The target is the AlpA family phage regulatory protein from Maritimibacter fusiformis.

Target sequence: MTVMNHPPAINIPPARRFVTDVEIGEIFGCHRTWVWRMLKRSDFPRPLKLSPGVTRWRAEDIEAWIAEKEKETAK

Starting minibinder sequence: NNEFFAEPENALFLADILLDPKLRKEFKKLLKKQGISLKELKKMLREAKKKMKKKAKNGETEMDPDTPDELFDDIIEKAEKMLKNQ

This is the structural model for those sequences.
């Protein structure tokens, strides 16, 4: 058994994973600047300041926001 | 409008325009029609950067103090490539 040699990273819940503004932009096909615009114009998740110069979002919060927006536009 | 991109909110939108080839082409046409030079556009973007840096230093945004440099310098570089690679 060699499961430890090939951890299925995509199968691990991202509840504690942190993402950057660049990574979020990639999810939406947008430039990182889009993320900063969303903070001013919507209920977009607030980032965490993990240390000076290190500002990140919880992946879980981004996924929850996406799910909420999908429910608002579902038909 | 010579001051539209001097506001940080509007300037941040430009990055998405410059990444899309179709929007970039239409934006270039708009700049020529309005008589806005690369020099003028860069001046507006630098003003927007300065405003956002001030807000970040004062704690008025979620941005770290150095984040405006990262965002706006990238936008300026993209704008330069667009107009110089005409």
């Amino acid at each position: 058994m060699t499961v430890m040699n090939h951890p299925p990273a995509i199968n691990i819940p991202p509840a504690r994973r942190f993402v950057t503004d660049v990574e979020i932009g990639e999810i939406f096909g947008c430039h990182r600047t889009w993320v900063w615009r969303m903070l001013k114009r919507s209920d977009f998740p607030r980032p965490l300041k993990l240390s000076p110069g290190v500002t990140r979002w919880r992946a879980e919060d981004i996924e929850a926001w996406i799910a909420e927006k999908e429910k608002e536009t579902a038909k | 409008n010579n001051e539209f991109f001097a506001e940080p909110e509007n300037a941040l939108f430009l990055a998405d325009i410059l990444l899309d080839p179709k929007l970039r082409k239409e934006f270039k046409k708009l700049l020529k029609k309005q008589g806005i030079s690369l020099k003028e556009l860069k001046k507006m973007l630098r003003e927007a950067k300065k405003k956002m840096k001030k807000k970040a230093k004062n704690g008025e945004t979620e941005m770290d103090p150095d984040t405006p440099d990262e965002l706006f310098d990238d936008i300026i570089e993209k704008a330069e490539k667009m107009l110089k690679n005409q």

All structures and binding outcomes described here are computational predictions, not measurements.

## Step 1

E70R probably lowers the predicted affinity of the starting design, which remains the parent sequence. Binder Glu70, in helix 4, forms a salt bridge with target Arg32, and the variant cannot be reliably placed on the target. Replacing an attractive charge pair with a repulsive one may be more than this starting interface can absorb.

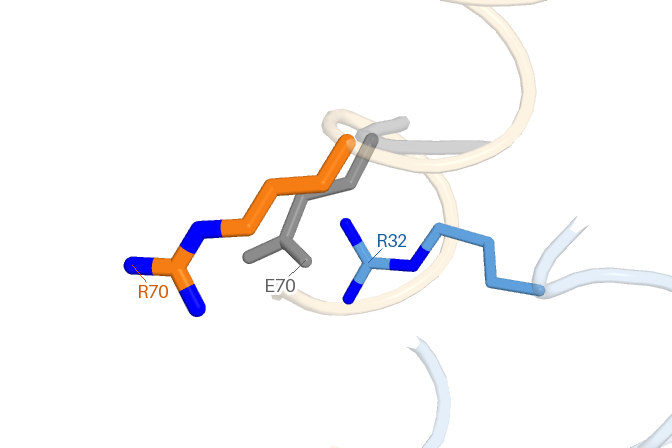
E70R near target Arg32, with the old side chain in gray, the new one in orange and target residues in blue. In every panel, a dashed line is a polar contact in that particular model; a bond that most other predictions lack is treated as absent in the text.

## Step 2

L12I+D16H yields a binder predicted to grip less firmly than the parent sequence, which is retained. In binder helix 1, Leu12 rests against target Thr33 and Arg37 and makes a backbone hydrogen bond to Thr33, while Asp16 pairs with Arg37. No dependable binding mode emerges for the variant. Either the altered branching or the lost negative charge could be responsible.

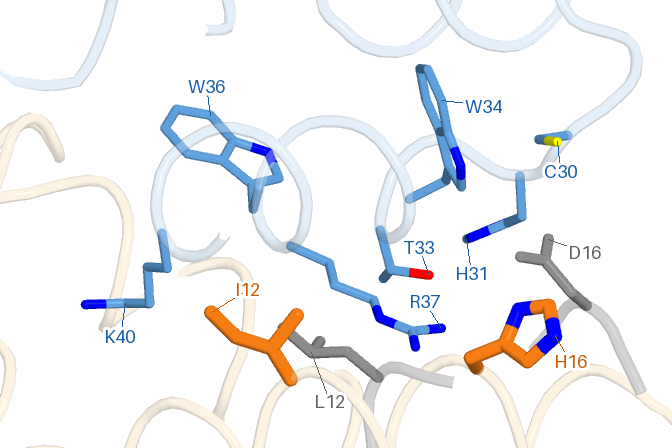
L12I+D16H with target His31, Thr33 and Arg37.

## Step 3

With E9D+D64I, predicted binding is weaker, and the parent sequence stays. Binder Glu9 only grazes the target, whereas loop residue Asp64 forms a salt bridge with target Lys49, hydrogen-bonds to Thr55 and contacts Gly53. Isoleucine can supply neither polar interaction, a plausible cause, although the variant's placement is too uncertain to confirm it.

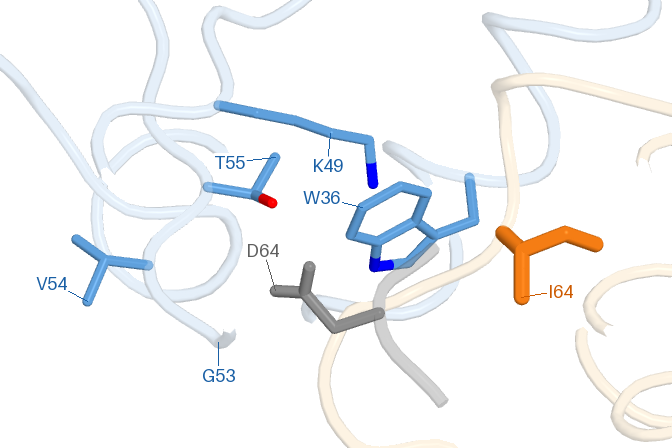
D64I laid onto the earlier pose, with target Lys49, Gly53 and Thr55.

## Step 4

In the D16M+M63F variant, predicted recognition of the target is poorer, so the parent sequence is kept. Methionine removes the charge that pairs binder Asp16 with target Arg37, and a rigid ring replaces the flexible loop residue Met63 against target Trp36. No convincing complex is obtained, and the two effects cannot be separated.

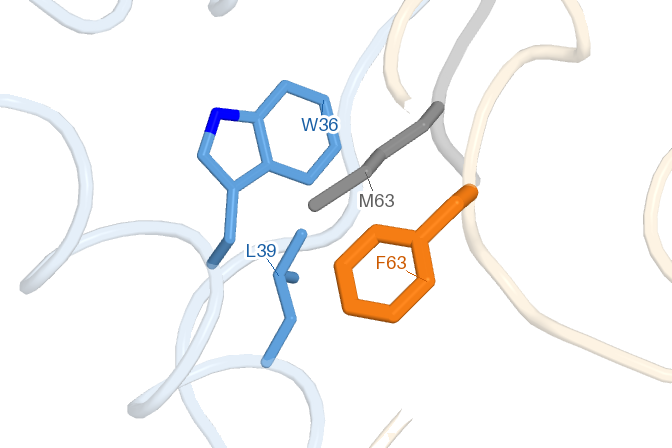
M63F with target Trp36 and Leu39.

## Step 5

E9R+L12H pushes predicted binding downward and is discarded. Binder position 9 turns positive near target Arg37 and Lys40, while a polar ring replaces Leu12 against target Thr33 and Arg37. Both changes could be unfavorable, but the variant has no well-defined position on the target.

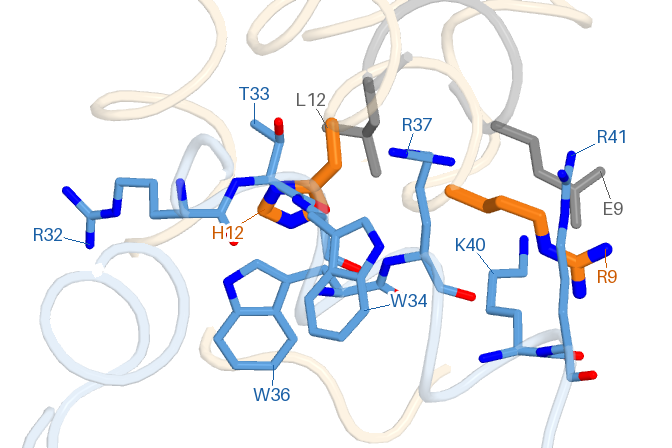
E9R+L12H laid onto the earlier pose, with target Thr33, Arg37 and Lys40.

## Step 6

A15G+L71V probably raises predicted affinity, and the variant becomes the parent sequence. In binder helix 1, Ala15 contacts target His31 and Thr33, whereas glycine only brushes His31. In helix 4, Val71 keeps the contacts of leucine with target Arg32, Thr33 and Trp36.

The binder also shifts. Its Leu12 trades packing against target Thr33 and Arg37 for a backbone hydrogen bond to Arg37, its Leu19 reaches target Cys30, and its Met63 reaches target Thr33. Smaller side chains may allow better seating, though neither substitution can be credited alone.

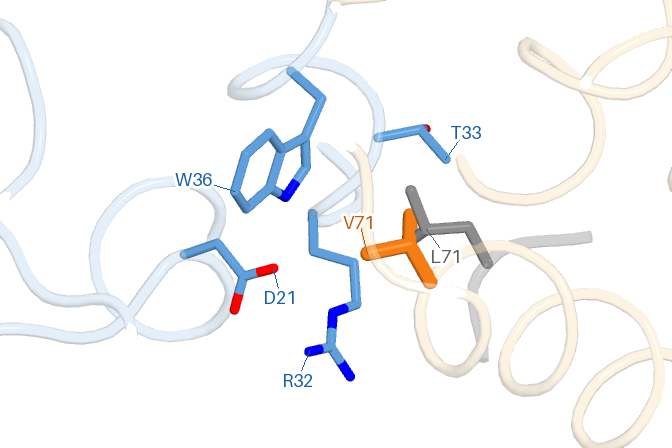
L71V with target Arg32, Thr33 and Trp36.

## Step 7

L19I yields a binder expected to hold the target more firmly, and it becomes the parent sequence. Both side chains lie against target Cys30 and His31 from binder helix 1. The unchanged contacts do not explain the gain; isoleucine may simply fit this loop better.

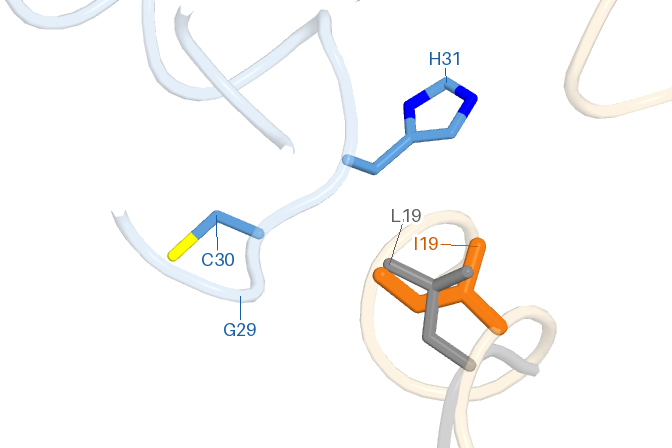
L19I with target Gly29, Cys30 and His31.

## Step 8

With D16H+K78G, predicted binding is far weaker than for the parent sequence, which stands. Binder Asp16 pairs with target Arg37 and hydrogen-bonds to the His31 backbone; histidine keeps only a marginal contact with Arg37. Gly78 gives up the contact of binder Lys78 with target His31 and may loosen helix 4. Binder Leu12 and Phe13 also lose interactions, suggesting a wider weakening along helix 1.

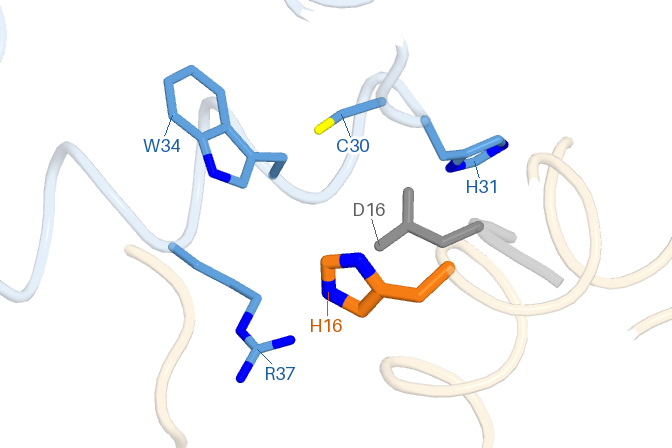
D16H with target His31, Trp34 and Arg37.

## Step 9

In the D16E+D74W variant, modelled recognition is poorer, leaving the parent sequence in place. Binder Glu16 hydrogen-bonds to target Trp34 and touches Arg37, but lacks the salt bridge and His31 backbone bond of aspartate. In binder helix 4, Trp74 still touches target His31 but loses the hydrogen bond to it and the contact with Arg32. The binder moves, and the short acidic side chains appear better suited to these polar partners.

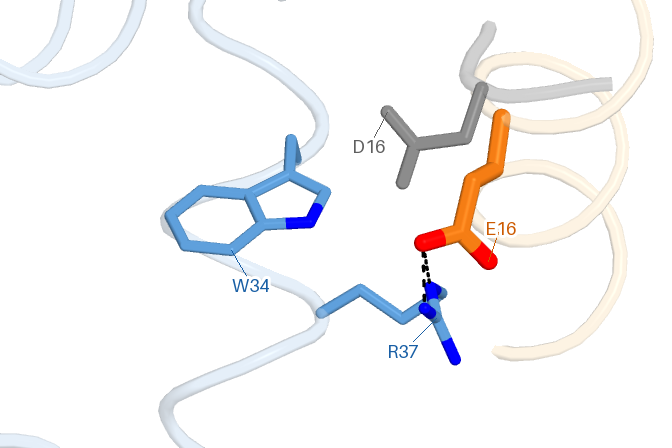
D16E with target Trp34 and Arg37, the old binder laid onto the new pose.

## Step 10

F13N+E62R drives predicted binding sharply downward and is not adopted. Asparagine removes the ring that binder Phe13 lays against target Arg37. Binder Glu62 lies loosely beside target Trp36, Arg37 and Lys40, where arginine could be repelled. These explanations are tentative because the variant cannot be positioned with confidence.

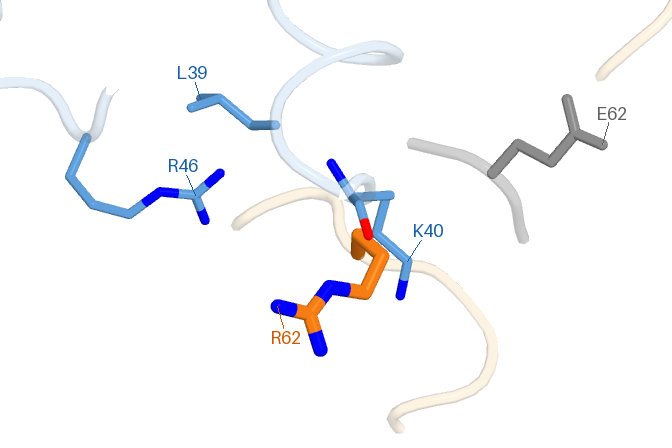
E62R laid onto the earlier pose, with target Leu39, Lys40 and Arg46.

## Step 11

D66L+K78L probably brings a large gain in predicted affinity, and the variant becomes the parent sequence. In binder helix 4, Asp66 pairs with target Lys49, whereas Leu66 settles against the target's Pro52–Gly53 loop. Leu78 touches target His31 more lightly than lysine does.

As the binder shifts, its Glu62 gains a salt bridge with target Arg46 and contact with Leu39, while its Asp64 loses contact with target Trp36. Covering a nonpolar loop may be worth more than the lost salt bridge, and removing a lysine may suit this basic surface, but neither substitution is tested alone.

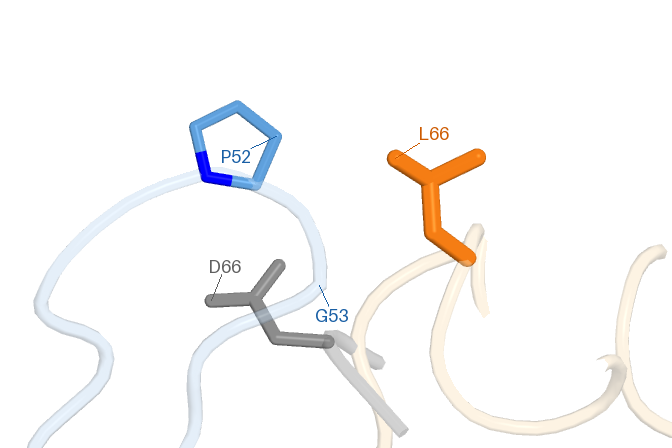
D66L with target Pro52 and Gly53, the old binder laid onto the new pose.

## Step 12

E3N+E70R yields a binder predicted to grip about as firmly as the parent sequence, which is retained. Binder position 3 makes no persistent target contact in either form. Binder Arg70 gives up the salt bridge with target Arg32 and lies against Gly53.

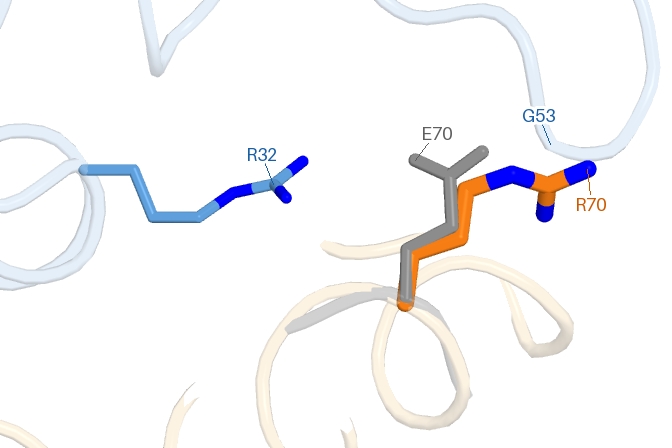
E3N+E70R in a close-up of position 70, with target Arg32 and Gly53.

## Step 13

With E70R alone, predicted binding is about equal to that of the parent sequence, which stays. Binder Arg70 exchanges the salt bridge with target Arg32 for a hydrogen bond to the Gly53 backbone. Binder Asp64 gains a hydrogen bond to target Thr55, while binder Asp74 loses one to target His31. The contrast with step 1 suggests that the improved interface depends less on Glu70.

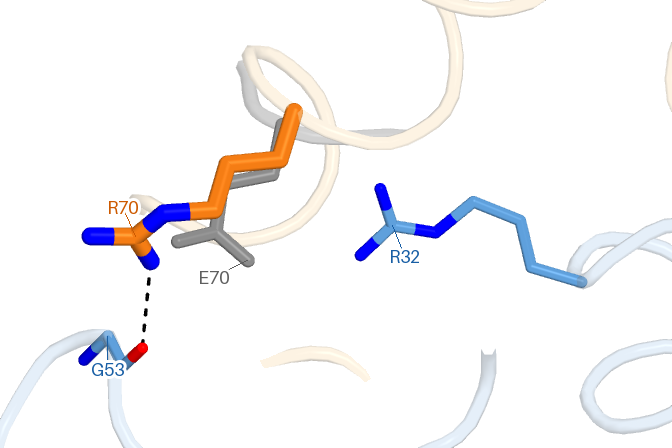
E70R with target Arg32 and Gly53.

## Step 14

In the L12Q variant, predicted recognition is far poorer, and the parent sequence is kept. Binder Leu12 lies against target Thr33 and Arg37 and makes backbone hydrogen bonds to both; with glutamine, no reliable complex is found. Since glutamine offers the same backbone, the nonpolar leucine side chain probably helps seat helix 1.

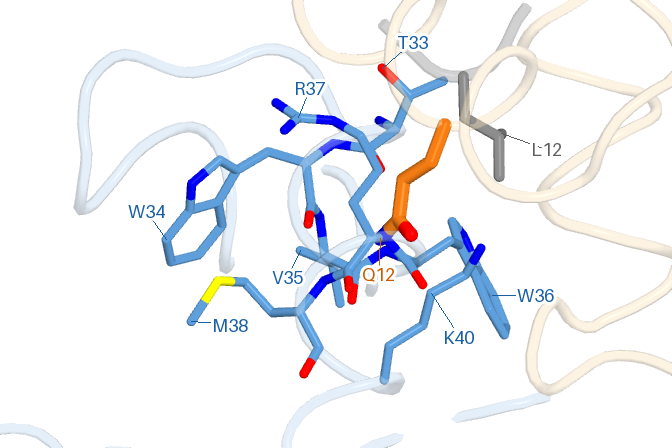
L12Q laid onto the earlier pose, with target Thr33, Trp36 and Arg37.

## Step 15

F13D+M63W pushes predicted binding far downward and is set aside. Binder Asp13 replaces the ring contact with target Arg37 by salt bridges to Arg37 and Arg41, and binder Trp63 touches target Trp36 as methionine does. However, binder Leu12 loses its backbone bond to target Arg37, and binder Leu66 leaves target Pro52. The exposed salt bridges may not offset poorer seating, which either substitution could cause.

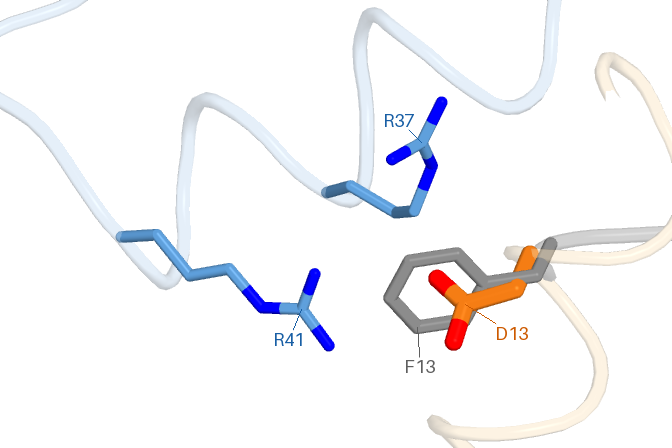
F13D with target Arg37 and Arg41.

## Step 16

E70R+Q86N probably makes no real difference to predicted affinity, so the parent sequence is unchanged. The binder's terminal residue 86 has no lasting target contact in either form. Binder Arg70 sits near the like charge of target Arg32, its former salt-bridge partner, and a new hydrogen bond from binder Asp64 to target Thr55 may compensate.

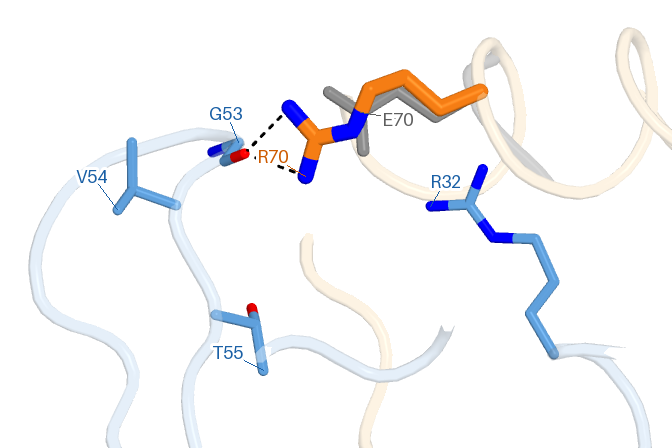
E70R with target Arg32, Gly53 and Thr55.

## Step 17

L12F+D16N yields a binder predicted to grip much less firmly than the parent sequence, which stands. Binder Phe12 still contacts target Thr33 and Arg37 but loses the backbone bond to Arg37. Binder Asn16 keeps its interactions with target Cys30 and His31 but cannot form the Arg37 salt bridge, and binder Glu62 loses its pairing with target Arg46. Weaker anchoring at Arg37 is a likely cause, to which both substitutions may contribute.

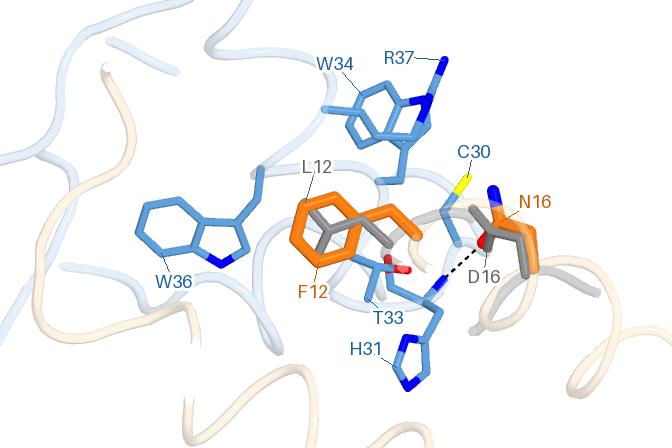
L12F+D16N with target Cys30, His31, Thr33 and Arg37.

## Step 18

With L23K+E70R, modelled binding roughly matches that of the parent sequence, which is retained. Position 23, in binder helix 2, does not consistently reach the target. Binder Arg70 loses the salt bridge with target Arg32 but leans against Gly53 and hydrogen-bonds to its backbone, apparently an even exchange.

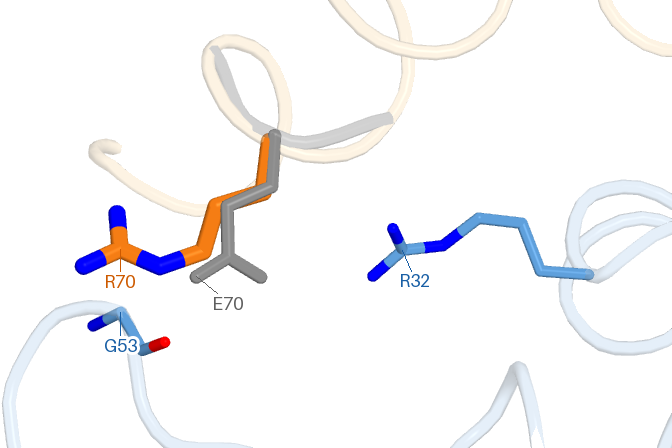
E70R with target Arg32 and Gly53.

## Step 19

In the F13I+Q86N variant, predicted recognition is about equal to that of the parent sequence, which is kept. Binder Ile13 only skims target Arg37, binder residue 86 stays out of contact, and binder Leu78 moves against target His31. An aromatic ring therefore seems dispensable at position 13.

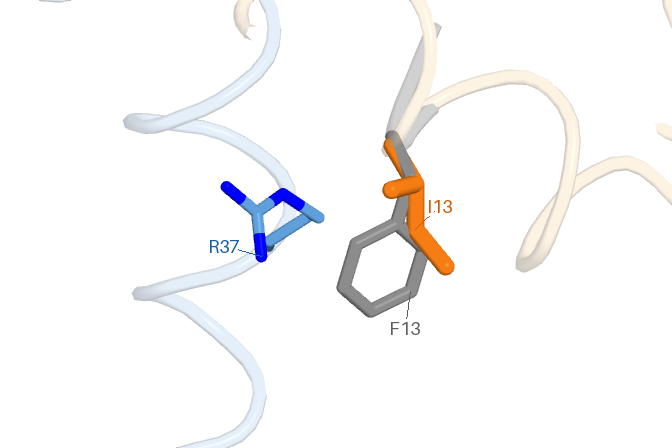
F13I with target Arg37.

## Final design and target preferences

The best design is the step 11 variant, which carries A15G+L19I+D66L+L71V+K78L and is predicted to bind far better than the starting design, with a confidently modelled interface.

Final sequence: NNEFFAEPENALFLGDILIDPKLRKEFKKLLKKQGISLKELKKMLREAKKKMKKKAKNGETEMDPLTPDEVFDDIIELAEKMLKNQ

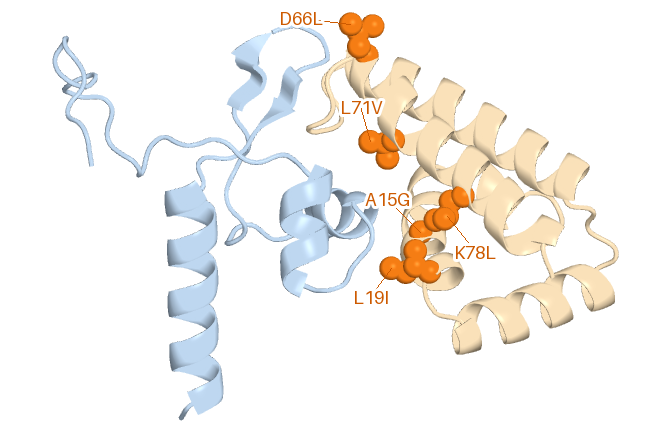
The final complex, with the target in pale blue, the binder in pale orange and side chains that differ from the start as orange spheres.

The predictions favor a binder that covers the target's Cys30–Arg37 segment with nonpolar side chains and short acidic ones. In binder helix 1, they favor leucine at 12 against target Thr33 and Arg37, aspartate at 16 for Arg37 and the His31 backbone, and isoleucine at 19 against Cys30 and His31. Position 13 accepts phenylalanine or isoleucine. Every variant altering position 12 or 16 fares worse, although only L12Q is tested alone.

In the binder loop and helix 4, the favored arrangement places Met63, Thr67 and Val71 against target Trp36, and Leu66 against target Pro52 and Gly53. Acidic binder residues supply polar contacts: Glu62 with target Arg46, Asp64 with the Gly53 backbone, and Asp74 with His31 and Arg32. Gly15 with Val71, and Leu66 with Leu78, are supported only as pairs. Binder position 70 tolerates arginine in the improved interface, without predicted benefit.

The predictions argue most directly against glutamine at binder position 12. On evidence from paired substitutions, they also disfavor polar residues at 13, aromatic residues at 63, and replacing the acids at 16, 62, 64 or 74.